The target is the coat protein from Leviviricetes.

Target sequence: MALSDPQSVNLTGTAASLPRTGGPVNGSGSFQSNDGTLSLEVKLSNTKRSSGIYRATIKKYSPNPLDTSVNVPVNASVFVGFNRPLQGFTVAEMVTALNGLVANLQAGTNANLQKFLGGES

Starting minibinder sequence: DSEEEEKQWEEQKQLMKVLAEALAKILKALAAGGDPKLLEFIKAATEYVYKFLDEEDKKRKAQ

Folding the sequences together gives this model.
Amino acid sequence: MALSDPQSVNLTGTAASLPRTGGPVNGSGSFQSNDGTLSLEVKLSNTKRSSGIYRATIKKYSPNPLDTSVNVPVNASVFVGFNRPLQGFTVAEMVTALNGLVANLQAGTNANLQKFLGGES
Amino acid sequence: DSEEEEKQWEEQKQLMKVLAEALAKILKALAAGGDPKLLEFIKAATEYVYKFLDEEDKKRKAQ
Repeated sequence: MALSDPQSVNLTGTAASLPRTGGPVNGSGSFQSNDGTLSLEVKLSNTKRSSGIYRATIKKYSPNPLDTSVNVPVNASVFVGFNRPLQGFTVAEMVTALNGLVANLQAGTNANLQKFLGGES
Repeated sequence: DSEEEEKQWEEQKQLMKVLAEALAKILKALAAGGDPKLLEFIKAATEYVYKFLDEEDKKRKAQ
């Protein structure tokens, strides 16, 4: 039994929404791990366009390249999203595009994802 | 008008759920070494999106 704490993620998320006065729904929320090193952000908007984003952020300390006896905070994020007009692209078309993109990145045991992250063509 | 808003919301929910699954697949590549903290975070993150959407849905229906 490797886990010392059954709740390794603390939900501190905050949901925010705009009043429903006949306009599109907008909102956001977030949560993070207990130690704050892993976090998630979600945002959605239905104004003139329908959009959404889902972002994960990873934080750590890394040695300073100019003085390796000192660690500095660094972070990175990975996100996915969509953006479409309110009319002209169906949900089915958007789902197909999103799933196709993810499948392409994962092909060959993430070969394309590794190339993309490394800047290869 | 109100029907169009409900259609847009249902479509938004469906797309946000697809985003949650997509990010989970990508983050699993980062967890290839079997890091249990990252794997647990991926599960919690996916559940959070569903909970977030459910809470927004309840807010819309409470009016």

All structures and binding outcomes here are computational predictions, not measurements.

## Step 1

Problem: How do the binder substitutions p.Trp9Val, p.Lys25Asn and p.Gln63Tyr affect the starting design?

Solution: Predicted affinity is far lower, so the start remains the parent sequence. In its first helix, Trp9 rests on target Val25, and Lys25 on target Val102 and Gln106; terminal Gln63 only grazes the target. Shortening the helix side chains may cost packing, but the variant has no reliable pose to confirm this.

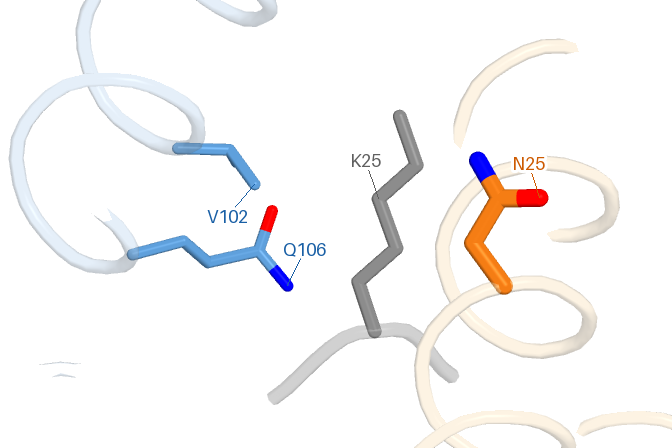
Binder p.Lys25Asn, overlaid on the parent's pose near target Val102 and Gln106, with the old side chain gray, the new one orange and target residues blue. These views use one predicted model apiece and draw its polar contacts as dashes; some don't hold up in repeat predictions, and the text doesn't count them.

## Step 2

Problem: What follows from p.Glu5Asp, p.Lys25Glu and p.Gln63Ser?

Solution: The variant heavily underperforms in silico and is dropped. Binder Glu5, which touches target Gly22, becomes shorter, and the charge beside target Val102 and Gln106 is reversed. With no dependable model of the complex, the cause stays open.

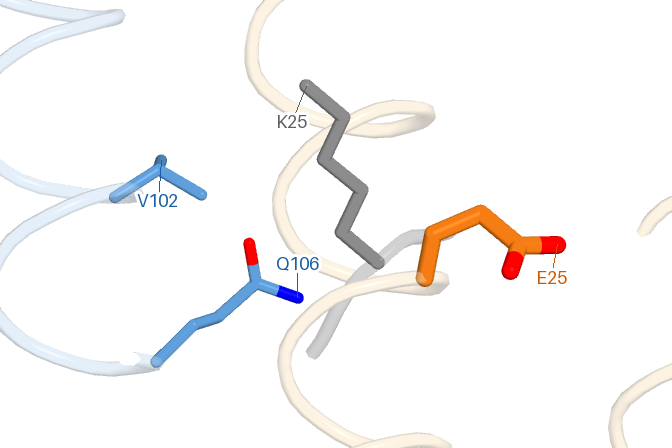
Binder p.Lys25Glu, overlaid on the parent's pose beside target Val102 and Gln106.

## Step 3

Problem: How does the binder fare with p.Leu19Glu, p.Glu40Gln and p.Glu56His?

Solution: Predicted affinity falls sharply, and the parent sequence stays. Binder Leu19 lies among target Tyr54, Val80, Phe82 and Leu98, whereas both replaced glutamates are peripheral. Burying a charge in that oily patch is the likeliest cause, though no clear pose emerges.

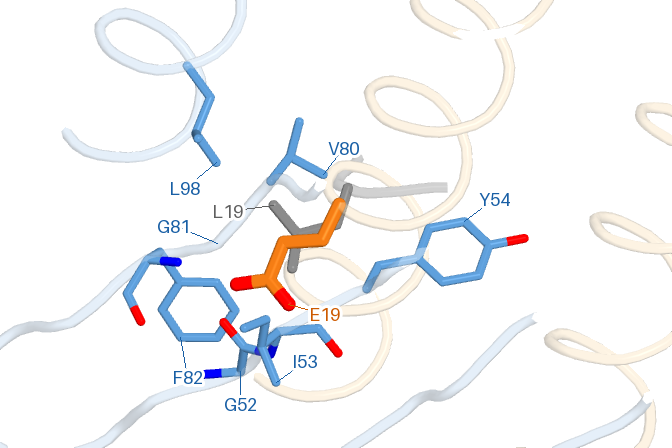
Binder p.Leu19Glu, overlaid on the parent's pose among target Tyr54, Val80, Phe82 and Leu98.

## Step 4

Problem: What do p.Glu40Arg, p.Tyr48Met and p.Lys59Leu do in the second helix?

Solution: This set underperforms badly in silico and is discarded. Binder Tyr48 covers target Leu11, Phe31 and Leu40 and hydrogen-bonds to the Ser30 backbone, while the other two positions contribute little contact. Flexible methionine may be a poor replacement for a flat ring, but the variant cannot be placed with confidence.

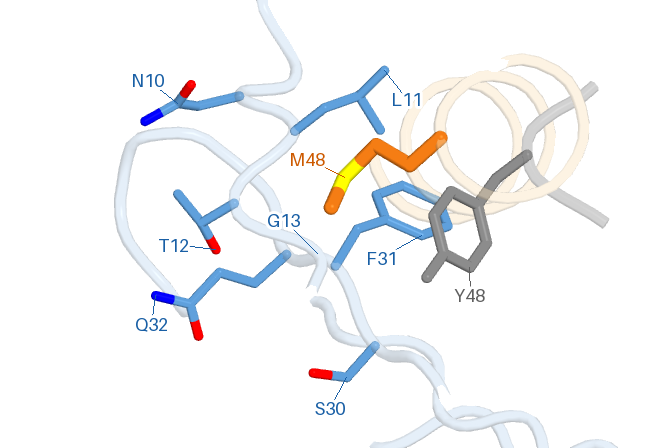
Binder p.Tyr48Met, overlaid on the parent's pose near target Leu11, Ser30 and Phe31.

## Step 5

Problem: What is the effect of p.Pro36Glu with p.Glu40Asn?

Solution: Predicted affinity is higher, and the variant becomes the parent sequence. Neither new residue holds a lasting target contact, although old Glu40 brushed target Leu3. Elsewhere, binder Leu23 gains target Val80 while other packing is lost, including binder Leu19 against target Leu98. The contacts do not explain the gain.

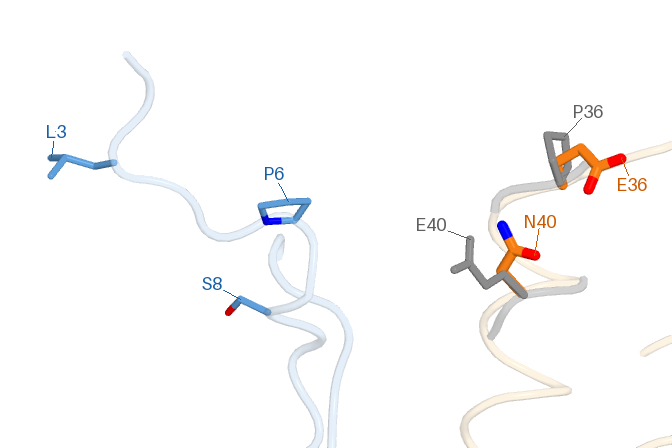
Binder p.Glu40Asn and p.Pro36Glu, with target Leu3, Pro6 and Ser8.

## Step 6

Problem: How does the first helix respond to p.Lys17Glu and p.Lys25Glu?

Solution: The pair is set aside, with far lower predicted affinity. Binder Lys17 has no regular target partner, and Lys25 lies against target Val102 and Gln106. Two charge reversals could disturb the helix's electrostatics, but there is no trustworthy pose to check.

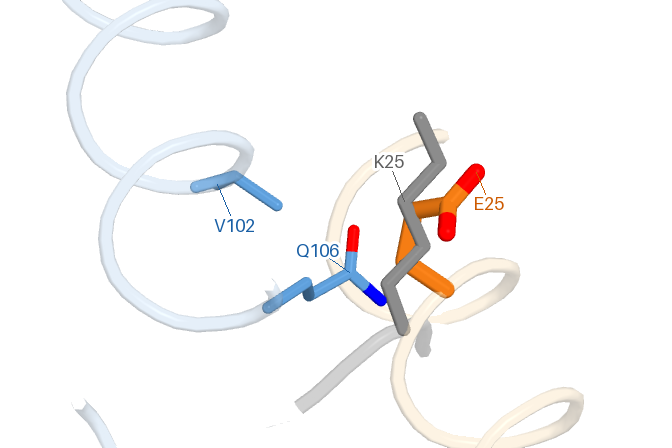
Binder p.Lys25Glu, overlaid on the parent's pose next to target Val102 and Gln106.

## Step 7

Problem: What happens with p.Ala22Leu, p.Val49Gly and p.Lys59Arg?

Solution: The variant outperforms the parent sequence in silico and replaces it. Binder Ala22 scarcely reached target Val102, whereas leucine packs against both Leu98 and Val102. Binder Arg59 finds a new contact with target Leu18, and Gly49 gives up most of valine's contact with target Tyr54. Fuller hydrophobic coverage may help, though no substitution is isolated.

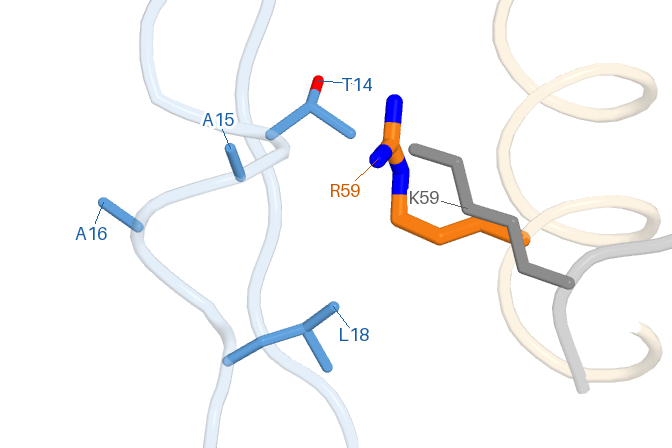
Binder p.Lys59Arg, with target Thr14, Ala15, Ala16 and Leu18.

## Step 8

Problem: Where do p.Met16Arg, p.Lys25Arg and p.Asn40Leu leave the design?

Solution: Predicted affinity is much lower, and none is kept. Binder Met16 nestles against target Leu44, Tyr54 and Phe82, an unpromising place for arginine's charge. The swap at binder Lys25, by target Gln106, is conservative, and Asn40 has no stable contact. Arg16 is therefore the main suspect, without a reliable pose to settle it.

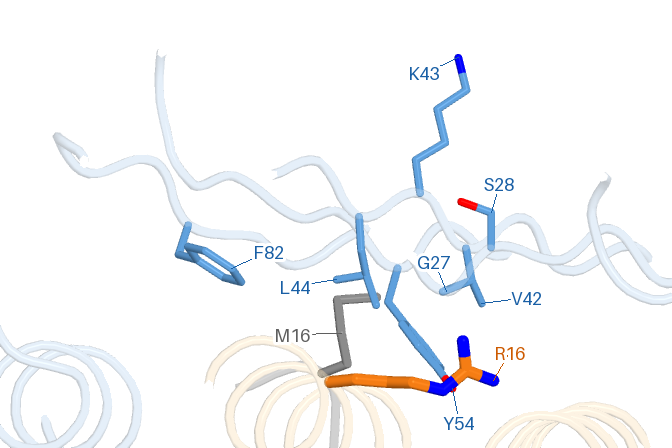
Binder p.Met16Arg, with target Val42, Leu44, Tyr54 and Phe82.

## Step 9

Problem: What comes of combining p.Lys17Glu with p.Gly49Val?

Solution: The combination greatly underperforms in silico, so the parent sequence stands. No convincing complex is modelled. Restored valine might now crowd target Tyr54, which binder Gly49 only skims, yet earlier designs accommodate it. Binder Glu17 also appears in step 6, making it suspect even though Lys17 has no steady target contact.

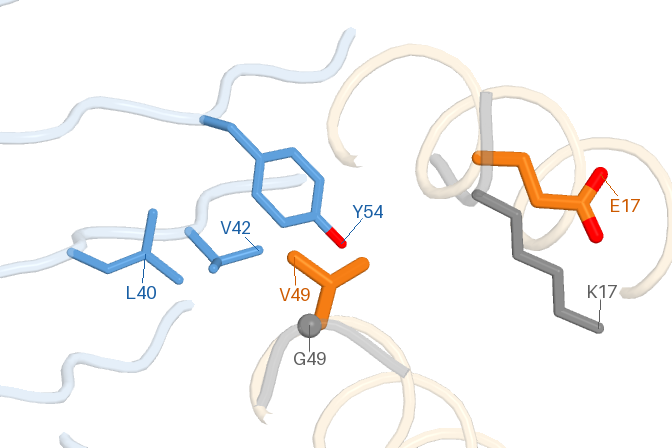
Binder p.Gly49Val and p.Lys17Glu, overlaid on the parent's pose with target Leu40, Val42 and Tyr54.

## Step 10

Problem: How do p.Ala20Ile, p.Ala29Ser and p.Ile42Thr compare with the parent sequence?

Solution: Predicted affinity rises, and all three carry forward. Binder Ser29 hydrogen-bonds to target Asn110, which alanine merely brushed. Binder Ile20 keeps alanine's contact with target Tyr54, and position 42 stays off the interface. The new hydrogen bond may contribute, but packing and hydrogen bonds also rearrange along the first helix.

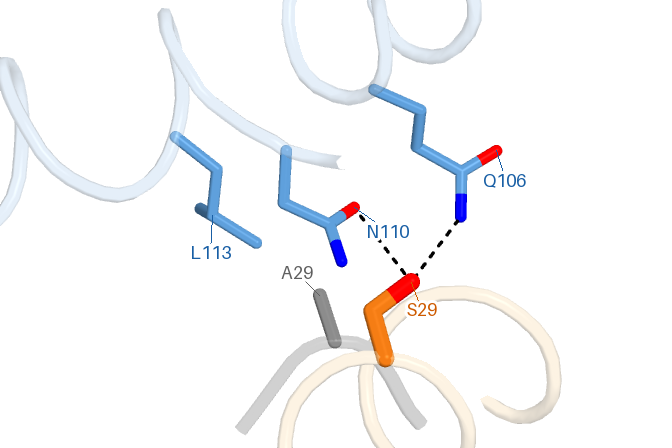
Binder p.Ala29Ser, with target Gln106, Asn110 and Leu113.

## Step 11

Problem: What results from p.Leu23Gln, p.Glu47Ala and p.Glu56Asp?

Solution: The variant underperforms by a wide margin in silico and is not retained. Binder Leu23 packs against target Tyr54, Ala56 and Val78; glutamine keeps Tyr54 but trades the other packing for a hydrogen bond to the Val78 backbone. Binder Asp56 loses glutamate's hydrogen bond to target Ser17, and position 47 remains out of contact. A polar bond probably cannot repay the lost hydrophobic fit.

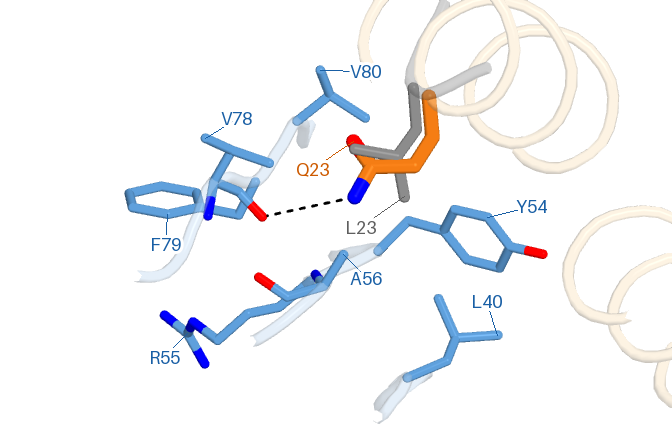
Binder p.Leu23Gln, with target Tyr54, Ala56, Val78 and Val80.

## Step 12

Problem: What is the outcome of p.Met16Tyr, p.Phe41Met and p.Ala45Asp?

Solution: Predicted affinity drops steeply, leaving the parent sequence in place. Binder Met16 contacts target Val42, Leu44 and Tyr54, Phe41 spans target Leu38, Leu40 and Ala56, and Ala45 sits against target Leu40. A rigid ring, a lost ring and a buried charge could each spoil this fit; without a credible pose, they cannot be separated.

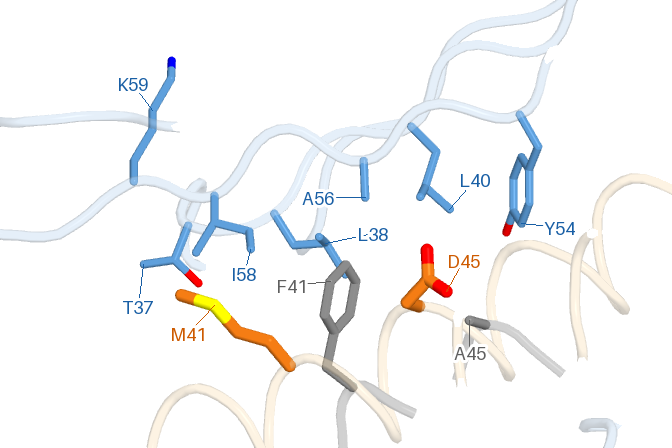
Binder p.Phe41Met and p.Ala45Asp, with target Leu38, Leu40, Tyr54 and Ala56.

## Step 13

Problem: How does the design respond to p.Glu11Ala, p.Gln12Ser and p.Ala44Val?

Solution: It strongly underperforms in silico, and the set is dropped. Binder Ala11 loses glutamate's salt bridge to target Arg84. Binder Ser12 bonds to target Asn46 instead of the Ser45 and Ser51 backbone that glutamine reached. Binder Val44 gains packing on target Phe31, apparently too little to offset these losses.

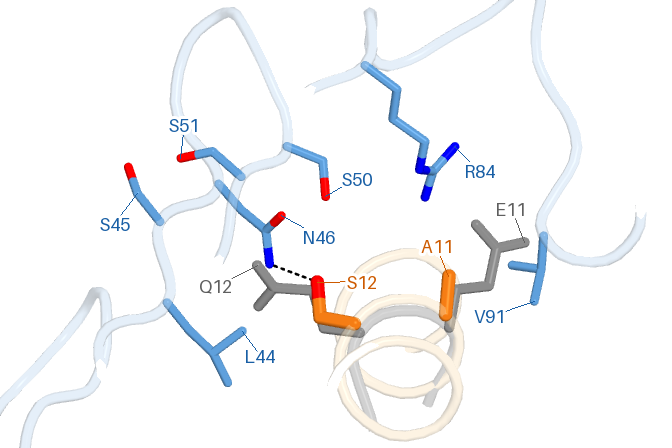
Binder p.Gln12Ser and p.Glu11Ala, with target Ser45, Asn46, Ser51 and Arg84.

## Step 14

Problem: What do p.Ile20Ala, p.Lys25Glu and p.Tyr48Phe do together?

Solution: Predicted affinity is about unchanged, and the parent sequence is retained. Binder Phe48 loses the hydrogen bond to the target Ser30 backbone but packs more widely, adding Leu11 and Val42, so the ring seems more important than the hydroxyl. Binder Ala20 still meets target Tyr54. Binder position 25 only grazes the target before and after, and its tolerance of glutamate here cautions against blaming it alone for steps 2 and 6.

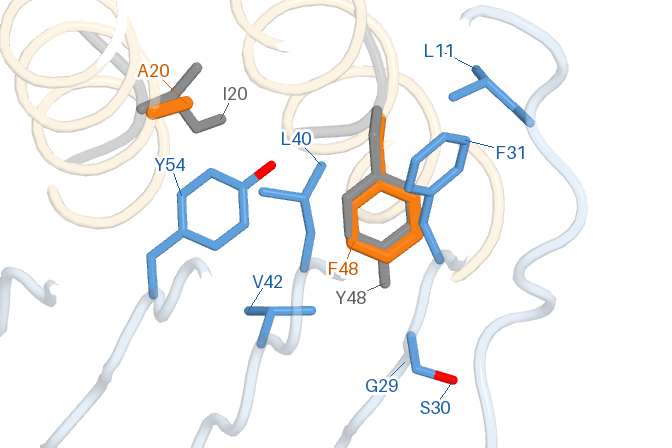
Binder p.Tyr48Phe and p.Ile20Ala, with target Leu11, Ser30, Phe31, Val42 and Tyr54.

## Step 15

Problem: What follows from p.Leu15Trp, p.Ser29Asn and p.Phe41Ser?

Solution: Far lower predicted affinity rules this variant out. Binder Leu15 fits among target Phe82, Arg84, Val91 and Met94, where tryptophan may be too large. Serine cannot match binder Phe41's coverage of target Leu38 and Leu40, and binder Ser29's bond to target Asn110 may also suffer. No reliable pose tests these ideas.

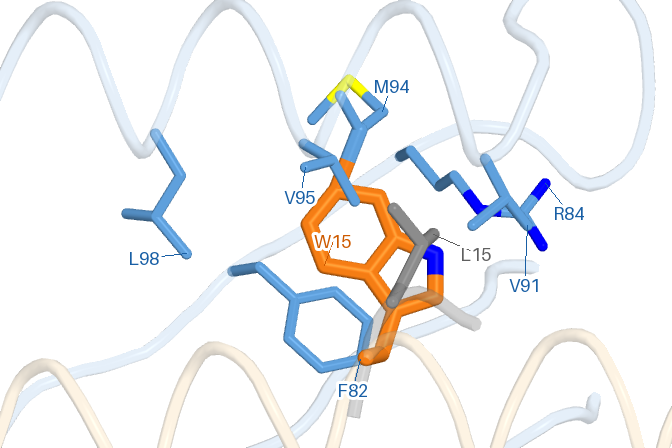
Binder p.Leu15Trp, with target Phe82, Arg84, Val91 and Met94.

## Step 16

Problem: What is the effect of p.Asp1Ser, p.Ala44Met and p.Asp54Glu?

Solution: The variant outperforms in silico and becomes the parent sequence. Binder Ala44 only brushed target Leu11 and Leu40, whereas the longer methionine packs against target Val9 and Phe31. Binder positions 1 and 54 stay out of contact, so this added hydrophobic reach is the most plausible explanation, though it is not tested alone.

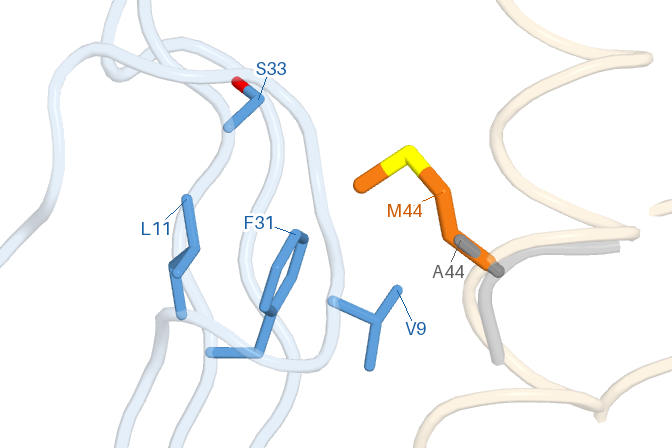
Binder p.Ala44Met, with target Val9, Leu11, Phe31 and Ser33.

## Step 17

Problem: How does the binder fare with p.Glu5Arg, p.Glu11Asn and p.Leu15Ala?

Solution: Predicted affinity is far lower, and the substitutions are discarded. Binder Asn11 loses the salt bridge to target Arg84, Ala15 keeps only target Phe82 from leucine's pocket, and Arg5 loses glutamate's faint contact with target Gly23 and Pro24. The binder shifts on the target, plausibly because its first helix is less well anchored.

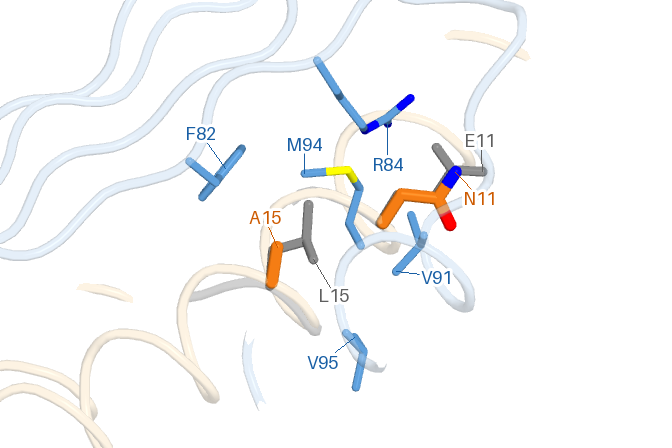
Binder p.Leu15Ala and p.Glu11Asn, with target Phe82, Arg84, Val91 and Met94.

## The resulting design

The best design combines steps 5, 7, 10 and 16. It far outperforms the start in silico, with a confidently modelled interface.

Final sequence: SSEEEEKQWEEQKQLMKVLIELLAKILKSLAAGGDEKLLNFTKMATEYGYKFLEEEDKRRKAQ

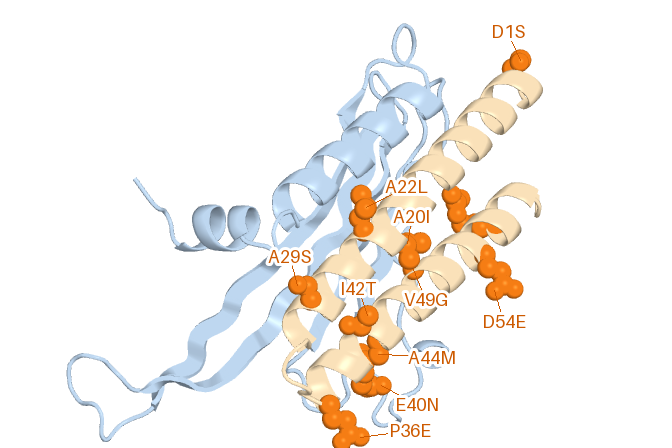
The final complex, with the target pale blue, the binder pale orange and side chains that differ from the start as orange spheres.

The predictions favor two binder helices presenting hydrophobic faces to the target's strands and neighboring helix. On the first, Leu15, Met16, Leu19 and Leu23 supply medium-sized nonpolar side chains around target Tyr54, Val78 and Phe82, and Leu22 extends to target Val102. At the edge, binder Glu11 provides an acid for target Arg84, and Gln12 a long polar side chain for the target backbone.

On the second helix, the predictions favor aromatic rings at binder positions 41 and 48, alongside Phe52, with small residues at 45 and 49 near target Tyr54 and a long hydrophobic side chain at 44 reaching target Val9 and Phe31.

Because substitutions come in groups, the cautions are inferences: avoid charged or polar residues in the hydrophobic core, large size changes at binder position 15, loss of the salt bridge to target Arg84, and possibly glutamate at binder position 17.